Nanobody variants against COX assembly mitochondrial protein

The target is COX assembly mitochondrial protein from Endopterygota.

Target sequence: MSLEQQPAVDPHNPHGLGDPNDTRLRKVEREVLIPKIMRDRAKTEFCSKEVADFQECCKASSILMVATCRKQNSALKECLTQWYQNEAFKEECKQIYLQERADYRSTGIPKKHRLEKL

Starting nanobody, numbered sequentially rather than by an antibody scheme: QVQLQESGGGLVQPGSSLRLSCAASGFYIELYNMHWVRQAPGKGPEWVSIIGPNDGKTNYATSVKGRFSISRDNPSKTLYLQMNSLRPEDSAVYYCARSAGGSRDLSPPLAGIAYRGQGTQVTVSS

Predicted starting complex, target first:
Amino acid sequence: MSLEQQPAVDPHNPHGLGDPNDTRLRKVEREVLIPKIMRDRAKTEFCSKEVADFQECCKASSILMVATCRKQNSALKECLTQWYQNEAFKEECKQIYLQERADYRSTGIPKKHRLEKL
Amino acid sequence: QVQLQESGGGLVQPGSSLRLSCAASGFYIELYNMHWVRQAPGKGPEWVSIIGPNDGKTNYATSVKGRFSISRDNPSKTLYLQMNSLRPEDSAVYYCARSAGGSRDLSPPLAGIAYRGQGTQVTVSS
């Protein structure tokens, strides 16, 4: 009975998940996954003040004060739009996605199992 | 991976000029508030200057305003601090730092969740 370990995996497709070194993007990656990264980062890292201001206003508003949060909503939309249209930001988010995909393809381990809770 | 490395410090005489550089990697410097901070021996950190995201608006500590100039080169991911009319009290280790986000608020960084390098020594001595 052999106790030897499995040989090295194919570096071009080590876990049947795709080539870790491929940088091409599928339509869903370009149109859904990367924009989700952009939205999440813009809200939490770049427009966090505007998000907080809008949320605080919404907690205080009522039906009779429907227009109360219009300034906060406009400030949030303006902040998010500025970042969504920024080419360096788009490229930074694309690189984050590509690194996460490469790590997944290299190890076979989904992102959520490789990261500790914060 | 965010990394910052300062260079360009040295020993100079009062009245001299120096230009500090900060090489950034792992991020686009034009997206963030970038800072220079300095620390003299036995003292706490002192904020020096900030350059804001995108349009590059700047602000300075009153102790250096008119003598120091912050700038950046986005393609090379390099931040600069031009220091003119140097004084002995400018002697310190100088650090570049990145804030957590790209807010256009140019107030000194109070939260201090910043990446910074190992620093570069500036010594102004007669």
């Amino acid at each position: 009975m052999s106790l030897e370990q499995q040989p090295a995996v194919d570096p071009h497709n080590p876990h049947g998940l795709g080539d870790p070194n491929d940088t091409r993007l599928r339509k869903v990656e370009r149109e859904v996954l990367i924009p989700k990264i952009m939205r999440d980062r813009a809200k939490t890292e770049f427009c966090s003040k505007e998000v907080a201001d809008f949320q605080e206003c919404c907690k205080a508003s009522s039906i009779l004060m429907v227009a109360t949060c219009r300034k906060q909503n406009s400030a949030l939309k303006e902040c998010l739009t500025q970042w969504y249209q920024n080419e360096a930001f788009k490229e930074e988010c694309k690189q984050i996605y590509l690194q996460e995909r490469a790590d997944y393809r290299s190890t076979g381990i989904p992102k959520k199992h490789r990261l500790e809770k914060l | 991976q965010v990394q910052l490395q300062e260079s360009g410090g040295g020993l100079v005489q009062p009245g001299s000029s120096l230009r500090l550089s900060c090489a950034a990697s792992g991020f686009y410097i034009e997206l963030y508030n970038m800072h220079w901070v300095r620390q003299a021996p036995g003292k706490g950190p002192e904020w020096v200057s900030i350059i804001g995201p995108n349009d590059g608006k700047t602000n300075y500590a009153t102790s250096v305003k008119g003598r120091f100039s912050i700038s950046r080169d986005n393609p090379s991911k390099t931040l600069y601090l031009q220091m003119n009319s140097l004084r002995p009290e400018d002697s310190a280790v100088y650090y570049c730092a990145r804030s957590a986000g790209g807010s256009r608020d140019l107030s000194p960084p109070l939260a201090g969740i910043a990446y910074r390098g190992q620093g570069t020594q500036v010594t102004v001595s007669s």

All structures here are computer models, and every binding outcome is predicted from them rather than measured.

1. What does p.Tyr28Arg do to the starting design, our first template? Tyr28, in the binder's CDR1 loop, lies against target Ala88, Glu91 and Glu92 and makes a backbone hydrogen bond to Glu92. Result: Computed binding goes down sharply, and the variant cannot be placed reliably on the target. A positive charge near two glutamates looks attractive, but it apparently cannot replace the packing of a broad ring.

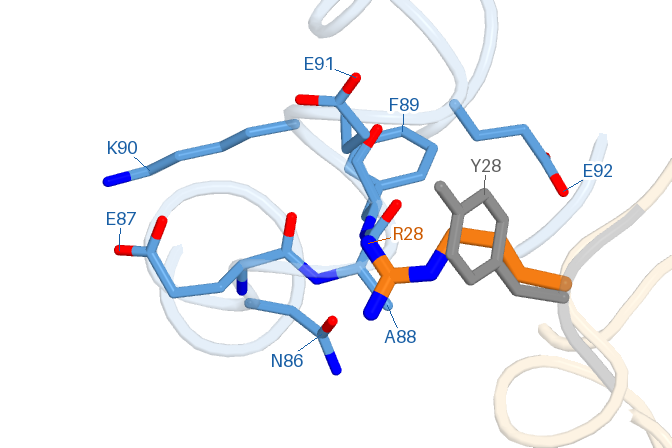
Binder p.Tyr28Arg overlaid on the template's pose near target Ala88, Glu91 and Glu92, with the old side chain gray, the new one orange and target residues blue. Throughout, dashed lines are the polar contacts of just the one model drawn; the text counts only contacts that most of the models share.

2. How does p.Ala100Lys fare in CDR3, where the binder's alanine only grazes target Glu45? Result: The mutation is expected to help, and it joins the template. Lys100 also just brushes Glu45, so the contacts do not explain the gain, though attraction between opposite charges may contribute.

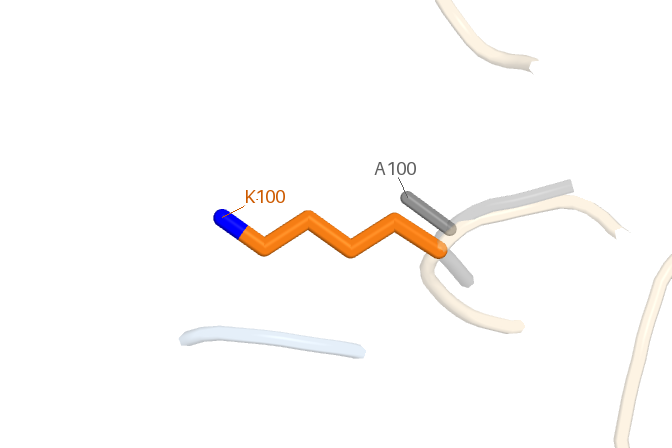
Binder p.Ala100Lys, with no target residue close enough to be drawn.

3. Can p.Tyr28Lys stand in for the ring that rests on target Ala88, Glu91 and Glu92? Result: This variant is a far poorer predicted binder, with no dependable docking position. Like arginine, lysine is flexible and charged, and probably covers this helical surface poorly.

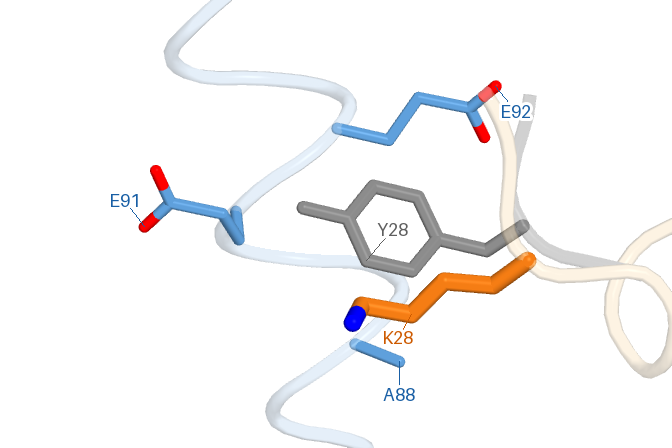
Binder p.Tyr28Lys beside target Ala88, Glu91 and Glu92.

4. What happens with p.Tyr28Phe + p.Leu31Lys + p.Gly102Trp? Binder Tyr28 covers target Ala88, Glu91 and Glu92, while its CDR1 neighbor Leu31 sits against target Trp83, Ala88, Phe89 and Glu92. In CDR3, Gly102 skims target Glu45, Phe46 and Trp83. Result: The combination is predicted to diminish binding greatly. The nanobody docks differently: its Phe28 and Lys31 make no lasting contact, and its Trp102 meets target Phe46, Trp83, Ala88, Phe89 and Glu92. Tryptophan seems to take over leucine's patch, but no single mutation can be blamed.

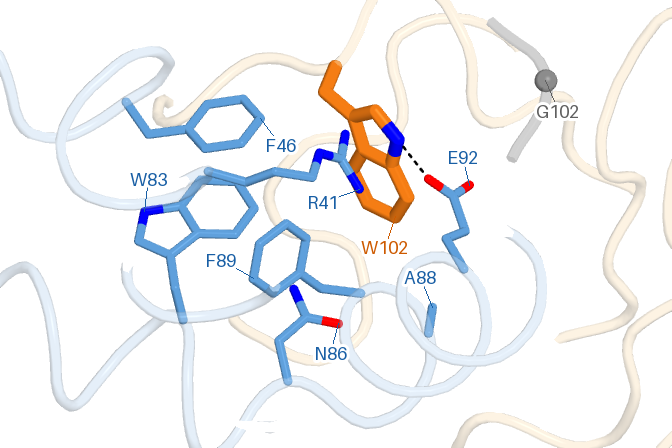
Binder p.Gly102Trp near target Phe46, Trp83 and Phe89, with the old binder overlaid on the new pose.

5. How does CDR1 respond to p.Tyr28His + p.Leu31Tyr + p.Tyr32Arg? Binder Tyr28 and Leu31 both meet target Ala88 and Glu92. Binder Tyr32 hydrogen-bonds to target Arg41 and Glu92 and leans on Phe46 and Glu92. Result: Computed binding falls steeply, and no convincing complex forms in the model. Changing three contact residues together probably disrupts the loop's fit.

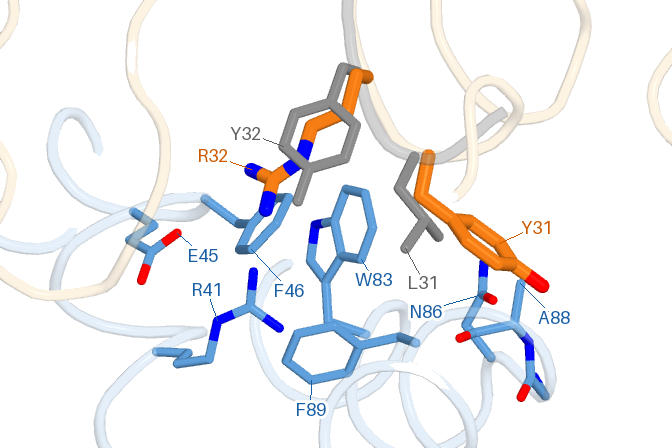
Binder p.Leu31Tyr + p.Tyr32Arg overlaid on the template's pose near target Arg41, Phe46, Trp83 and Phe89.

6. What about p.Leu31Ser alone, replacing the leucine that touches target Trp83, Ala88, Phe89 and Glu92? Result: It is expected to hurt badly, and the binder's placement becomes uncertain. Serine is likely too small and polar to cover this mostly hydrophobic patch.

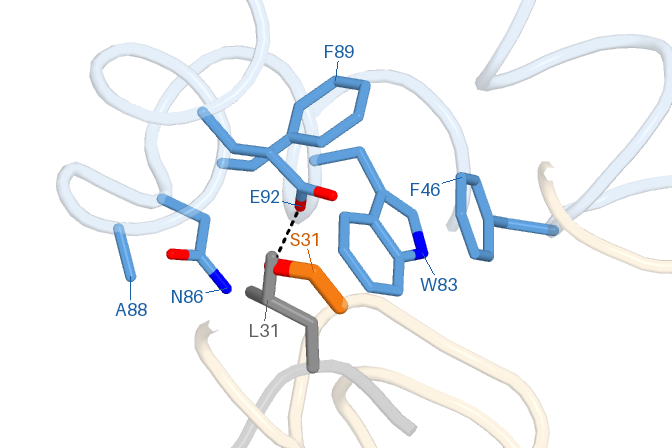
Binder p.Leu31Ser facing target Trp83, Ala88, Phe89 and Glu92.

7. What does p.Gly102Ile do where the binder's glycine lightly touches target Glu45, Phe46 and Trp83? Result: Predicted binding drops a long way, leaving no trustworthy bound arrangement. There may be little room for a side chain in the template's orientation, or the loop may need glycine's backbone freedom.

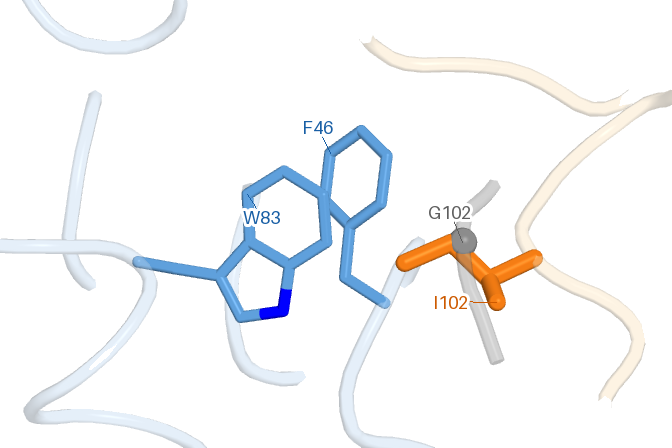
Binder p.Gly102Ile next to target Phe46 and Trp83.

8. Does side-chain branching matter in p.Leu31Ile? The binder's leucine rests on target Trp83, Ala88, Phe89 and Glu92. Result: This variant is a better predicted binder and becomes the template. Ile31 keeps the first three contacts and trades Glu92 for target Phe46. Isoleucine matches leucine in size but branches nearer the backbone, which appears to suit this aromatic cluster.

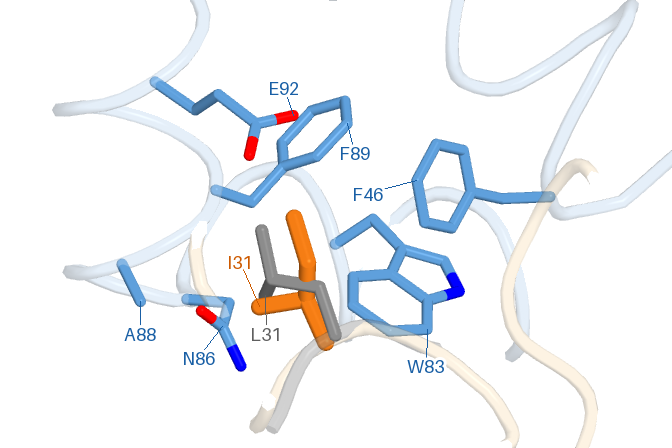
Binder p.Leu31Ile among target Phe46, Trp83, Ala88 and Phe89.

9. How does a ring compare, with p.Ile31Phe? Binder Ile31 nestles against target Phe46, Trp83, Ala88 and Phe89. Result: The mutation is predicted to diminish binding severely, and the model finds no reliable fit. Hydrophobicity alone seems insufficient, with phenylalanine probably too bulky or too flat.

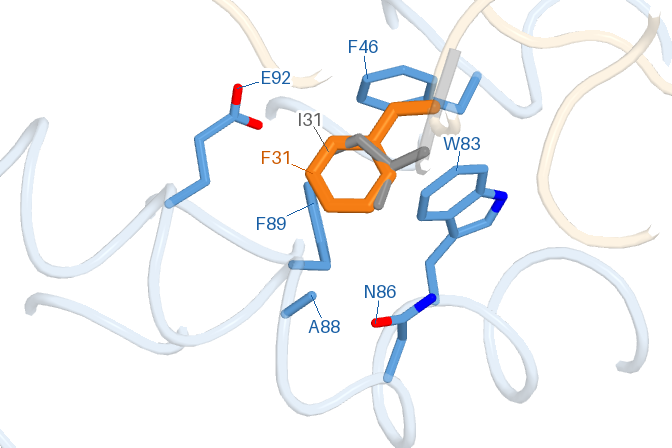
Binder p.Ile31Phe among target Phe46, Trp83, Ala88 and Phe89.

10. How does p.Tyr28Arg behave now that the template carries Lys100 and Ile31? The tyrosine still contacts target Ala88, Glu91 and Glu92. Result: Computed binding again goes far down, with no well-defined complex. Gains elsewhere evidently do not offset the loss of this tyrosine.

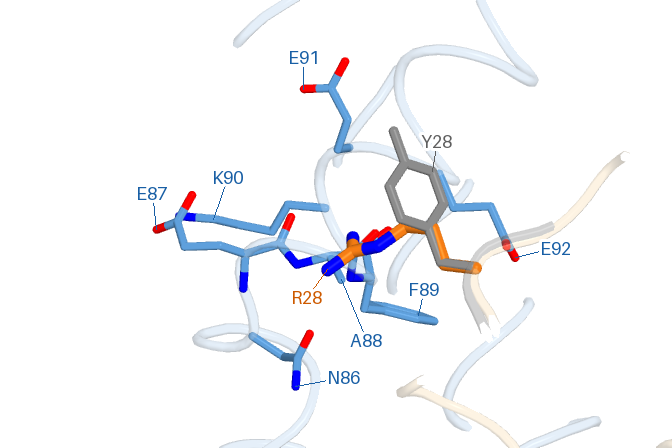
Binder p.Tyr28Arg overlaid on the template's pose beside target Ala88, Glu91 and Glu92.

11. What comes of p.Ser103Gly, at a CDR3 serine with no consistent target contact? Result: Predicted binding is essentially unchanged, so the template keeps serine. Gly103 only brushes target Phe46, suggesting that this position is peripheral.

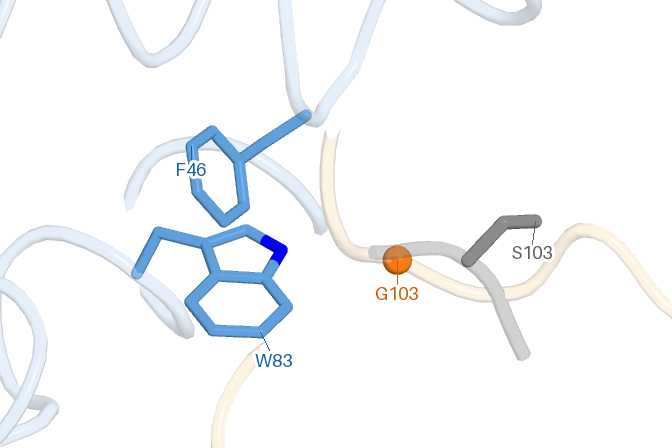
Binder p.Ser103Gly near target Phe46 and Trp83.

12. Can a small, neutral side chain serve in p.Tyr28Asn? The tyrosine packs against target Ala88, Glu91 and Glu92, with a backbone hydrogen bond to Glu92. Result: The variant is a much poorer predicted binder. Asn28 retains the hydrogen bond but loses the packing, and binder Glu30 loses contact with target Ala88. This points to the tyrosine's side chain as the important part.

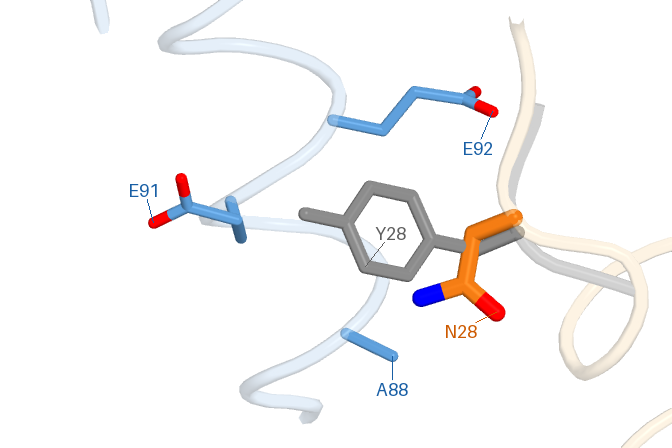
Binder p.Tyr28Asn beside target Ala88, Glu91 and Glu92.

13. What is the effect of p.Asn54Val + p.Arg104Lys + p.Pro109Gly? In CDR2, Asn54 hydrogen-bonds to target Asn86. In CDR3, Arg104 hydrogen-bonds to target Gln82, and Pro109 makes no stable contact. Result: Together they are predicted to boost binding, and all three enter the template. Both hydrogen bonds disappear, but binder Val54 now packs against target Trp83, and binder Lys100 settles against target Glu45. Neither Lys104 nor Gly109 steadily engages the target. The added packing may outweigh the lost bonds, although the credit cannot be divided.

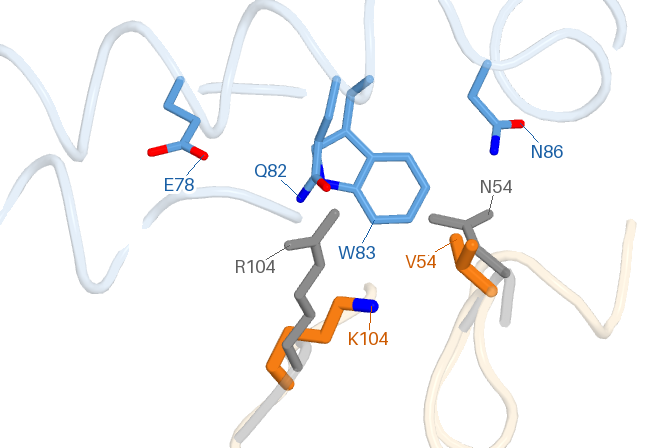
Binder p.Asn54Val + p.Arg104Lys with target Glu78, Gln82, Trp83 and Asn86.

14. What does a smaller ring do in p.Tyr32His? Binder Tyr32 hydrogen-bonds to target Arg41 and Glu92 and lies against Phe46 and Glu92. Result: The mutation is expected to hurt. His32 keeps those contacts except the bond to Arg41, perhaps because it lacks tyrosine's reach. Elsewhere, binder Ile31 gains contact with target Glu92, and target Glu45 gains a backbone-to-backbone hydrogen bond with binder Gly102 but loses its packing with binder Lys100.

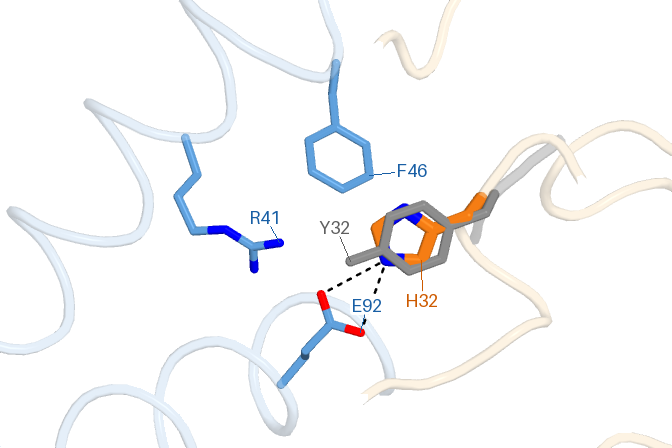
Binder p.Tyr32His with target Arg41, Phe46 and Glu92.

15. How does p.Asn33Gly + p.Gly102Pro + p.Ser103Gly perform? Asn33 in CDR1 and Ser103 in CDR3 have no persistent target contacts, while binder Gly102 grazes target Glu45, Phe46 and Trp83. Result: Computed binding plunges, and the docking is unresolved. Proline's constrained backbone may distort CDR3, but its effect is not isolated.

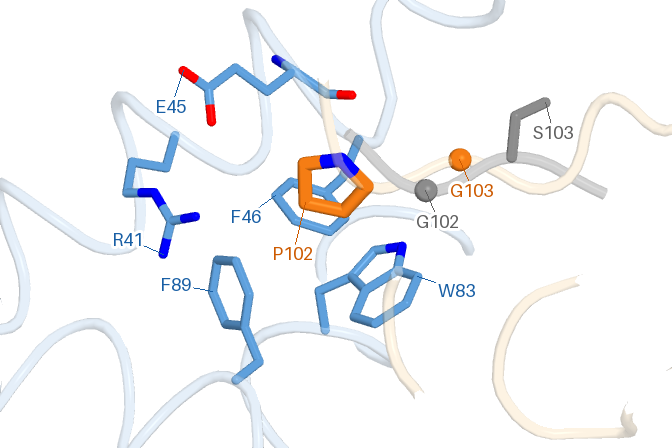
Binder p.Gly102Pro + p.Ser103Gly overlaid on the template's pose near target Arg41, Glu45, Phe46 and Trp83.

16. And p.Val54Asn + p.Gly102Pro + p.Ser103Gly? Binder Val54 rests on target Trp83, while in CDR3 Gly102 makes only glancing contacts and Ser103 no steady ones. Result: This is a far poorer predicted binder, with no credible placement. The CDR3 pair shared with the previous variant is a plausible cause, and losing valine's packing may add to it.

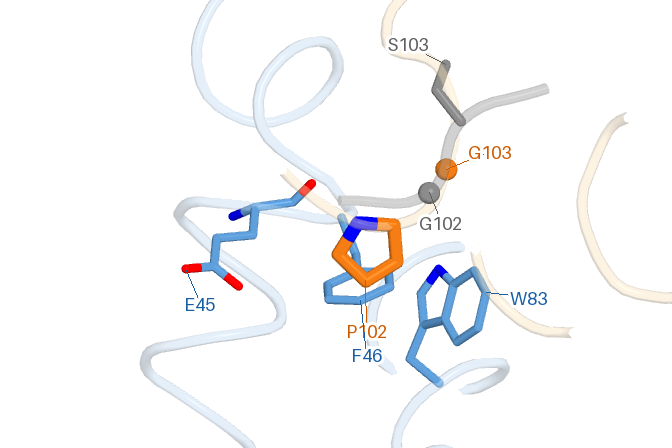
Binder p.Gly102Pro + p.Ser103Gly overlaid on the template's pose beside target Glu45, Phe46 and Trp83.

17. What follows from p.Tyr28Glu + p.Gly102Pro + p.Pro108Glu? Binder Tyr28 covers target Ala88, Glu91 and Glu92. In CDR3, Gly102 skims target Glu45, Phe46 and Trp83, and Pro108 has no regular contact. Result: The set is expected to hurt greatly, and the model cannot place the binder with confidence. Repulsion from the target's glutamates and a strained CDR3 are both possible, but cannot be separated.

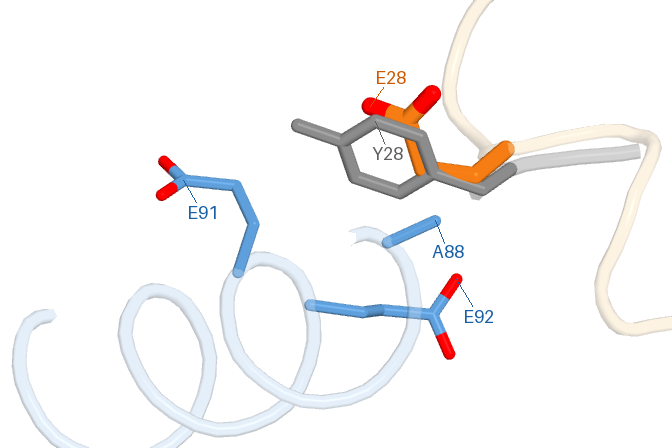
Binder p.Tyr28Glu beside target Ala88, Glu91 and Glu92.

The best design overall is variant 13, which carries p.Leu31Ile + p.Asn54Val + p.Ala100Lys + p.Arg104Lys + p.Pro109Gly. It is a far better predicted binder than the start, and its interface is modeled with confidence.

Final sequence: QVQLQESGGGLVQPGSSLRLSCAASGFYIEIYNMHWVRQAPGKGPEWVSIIGPVDGKTNYATSVKGRFSISRDNPSKTLYLQMNSLRPEDSAVYYCARSKGGSKDLSPGLAGIAYRGQGTQVTVSS

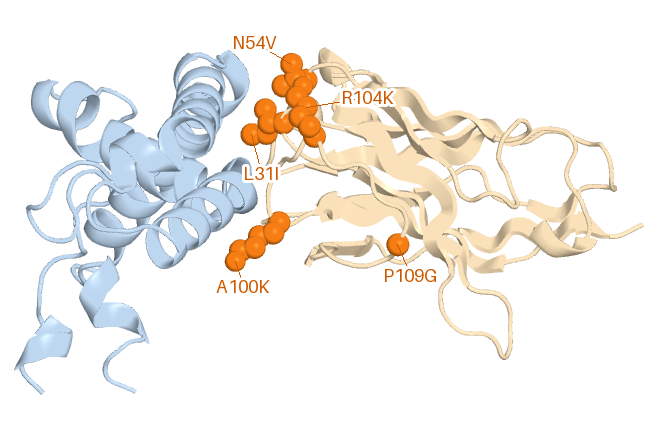
The whole final complex, with the target pale blue, the binder pale orange and side chains that differ from the start as orange spheres.

Against this target, the predictions favor an interface carried by CDR1. They favor tyrosine at binder position 28, spread over target Ala88, Glu91 and Glu92, with binder Glu30 also touching Ala88. Binder position 31 does best with a medium-sized aliphatic side chain, isoleucine ahead of leucine, against target Phe46, Trp83, Ala88 and Phe89. At binder position 32, tyrosine is preferred to histidine and links target Arg41 and Glu92.

Around that core, the favored binder sets Pro53 and Val54 against target Trp83, though valine's benefit appears only in combination. It also places Lys100 by target Glu45 and keeps glycine at its own position 102. The predictions argue against charged or small polar replacements for binder Tyr28, a small polar or aromatic residue at 31, and added bulk at 102. Proline at 102 also looks risky, although it is only tested alongside other mutations.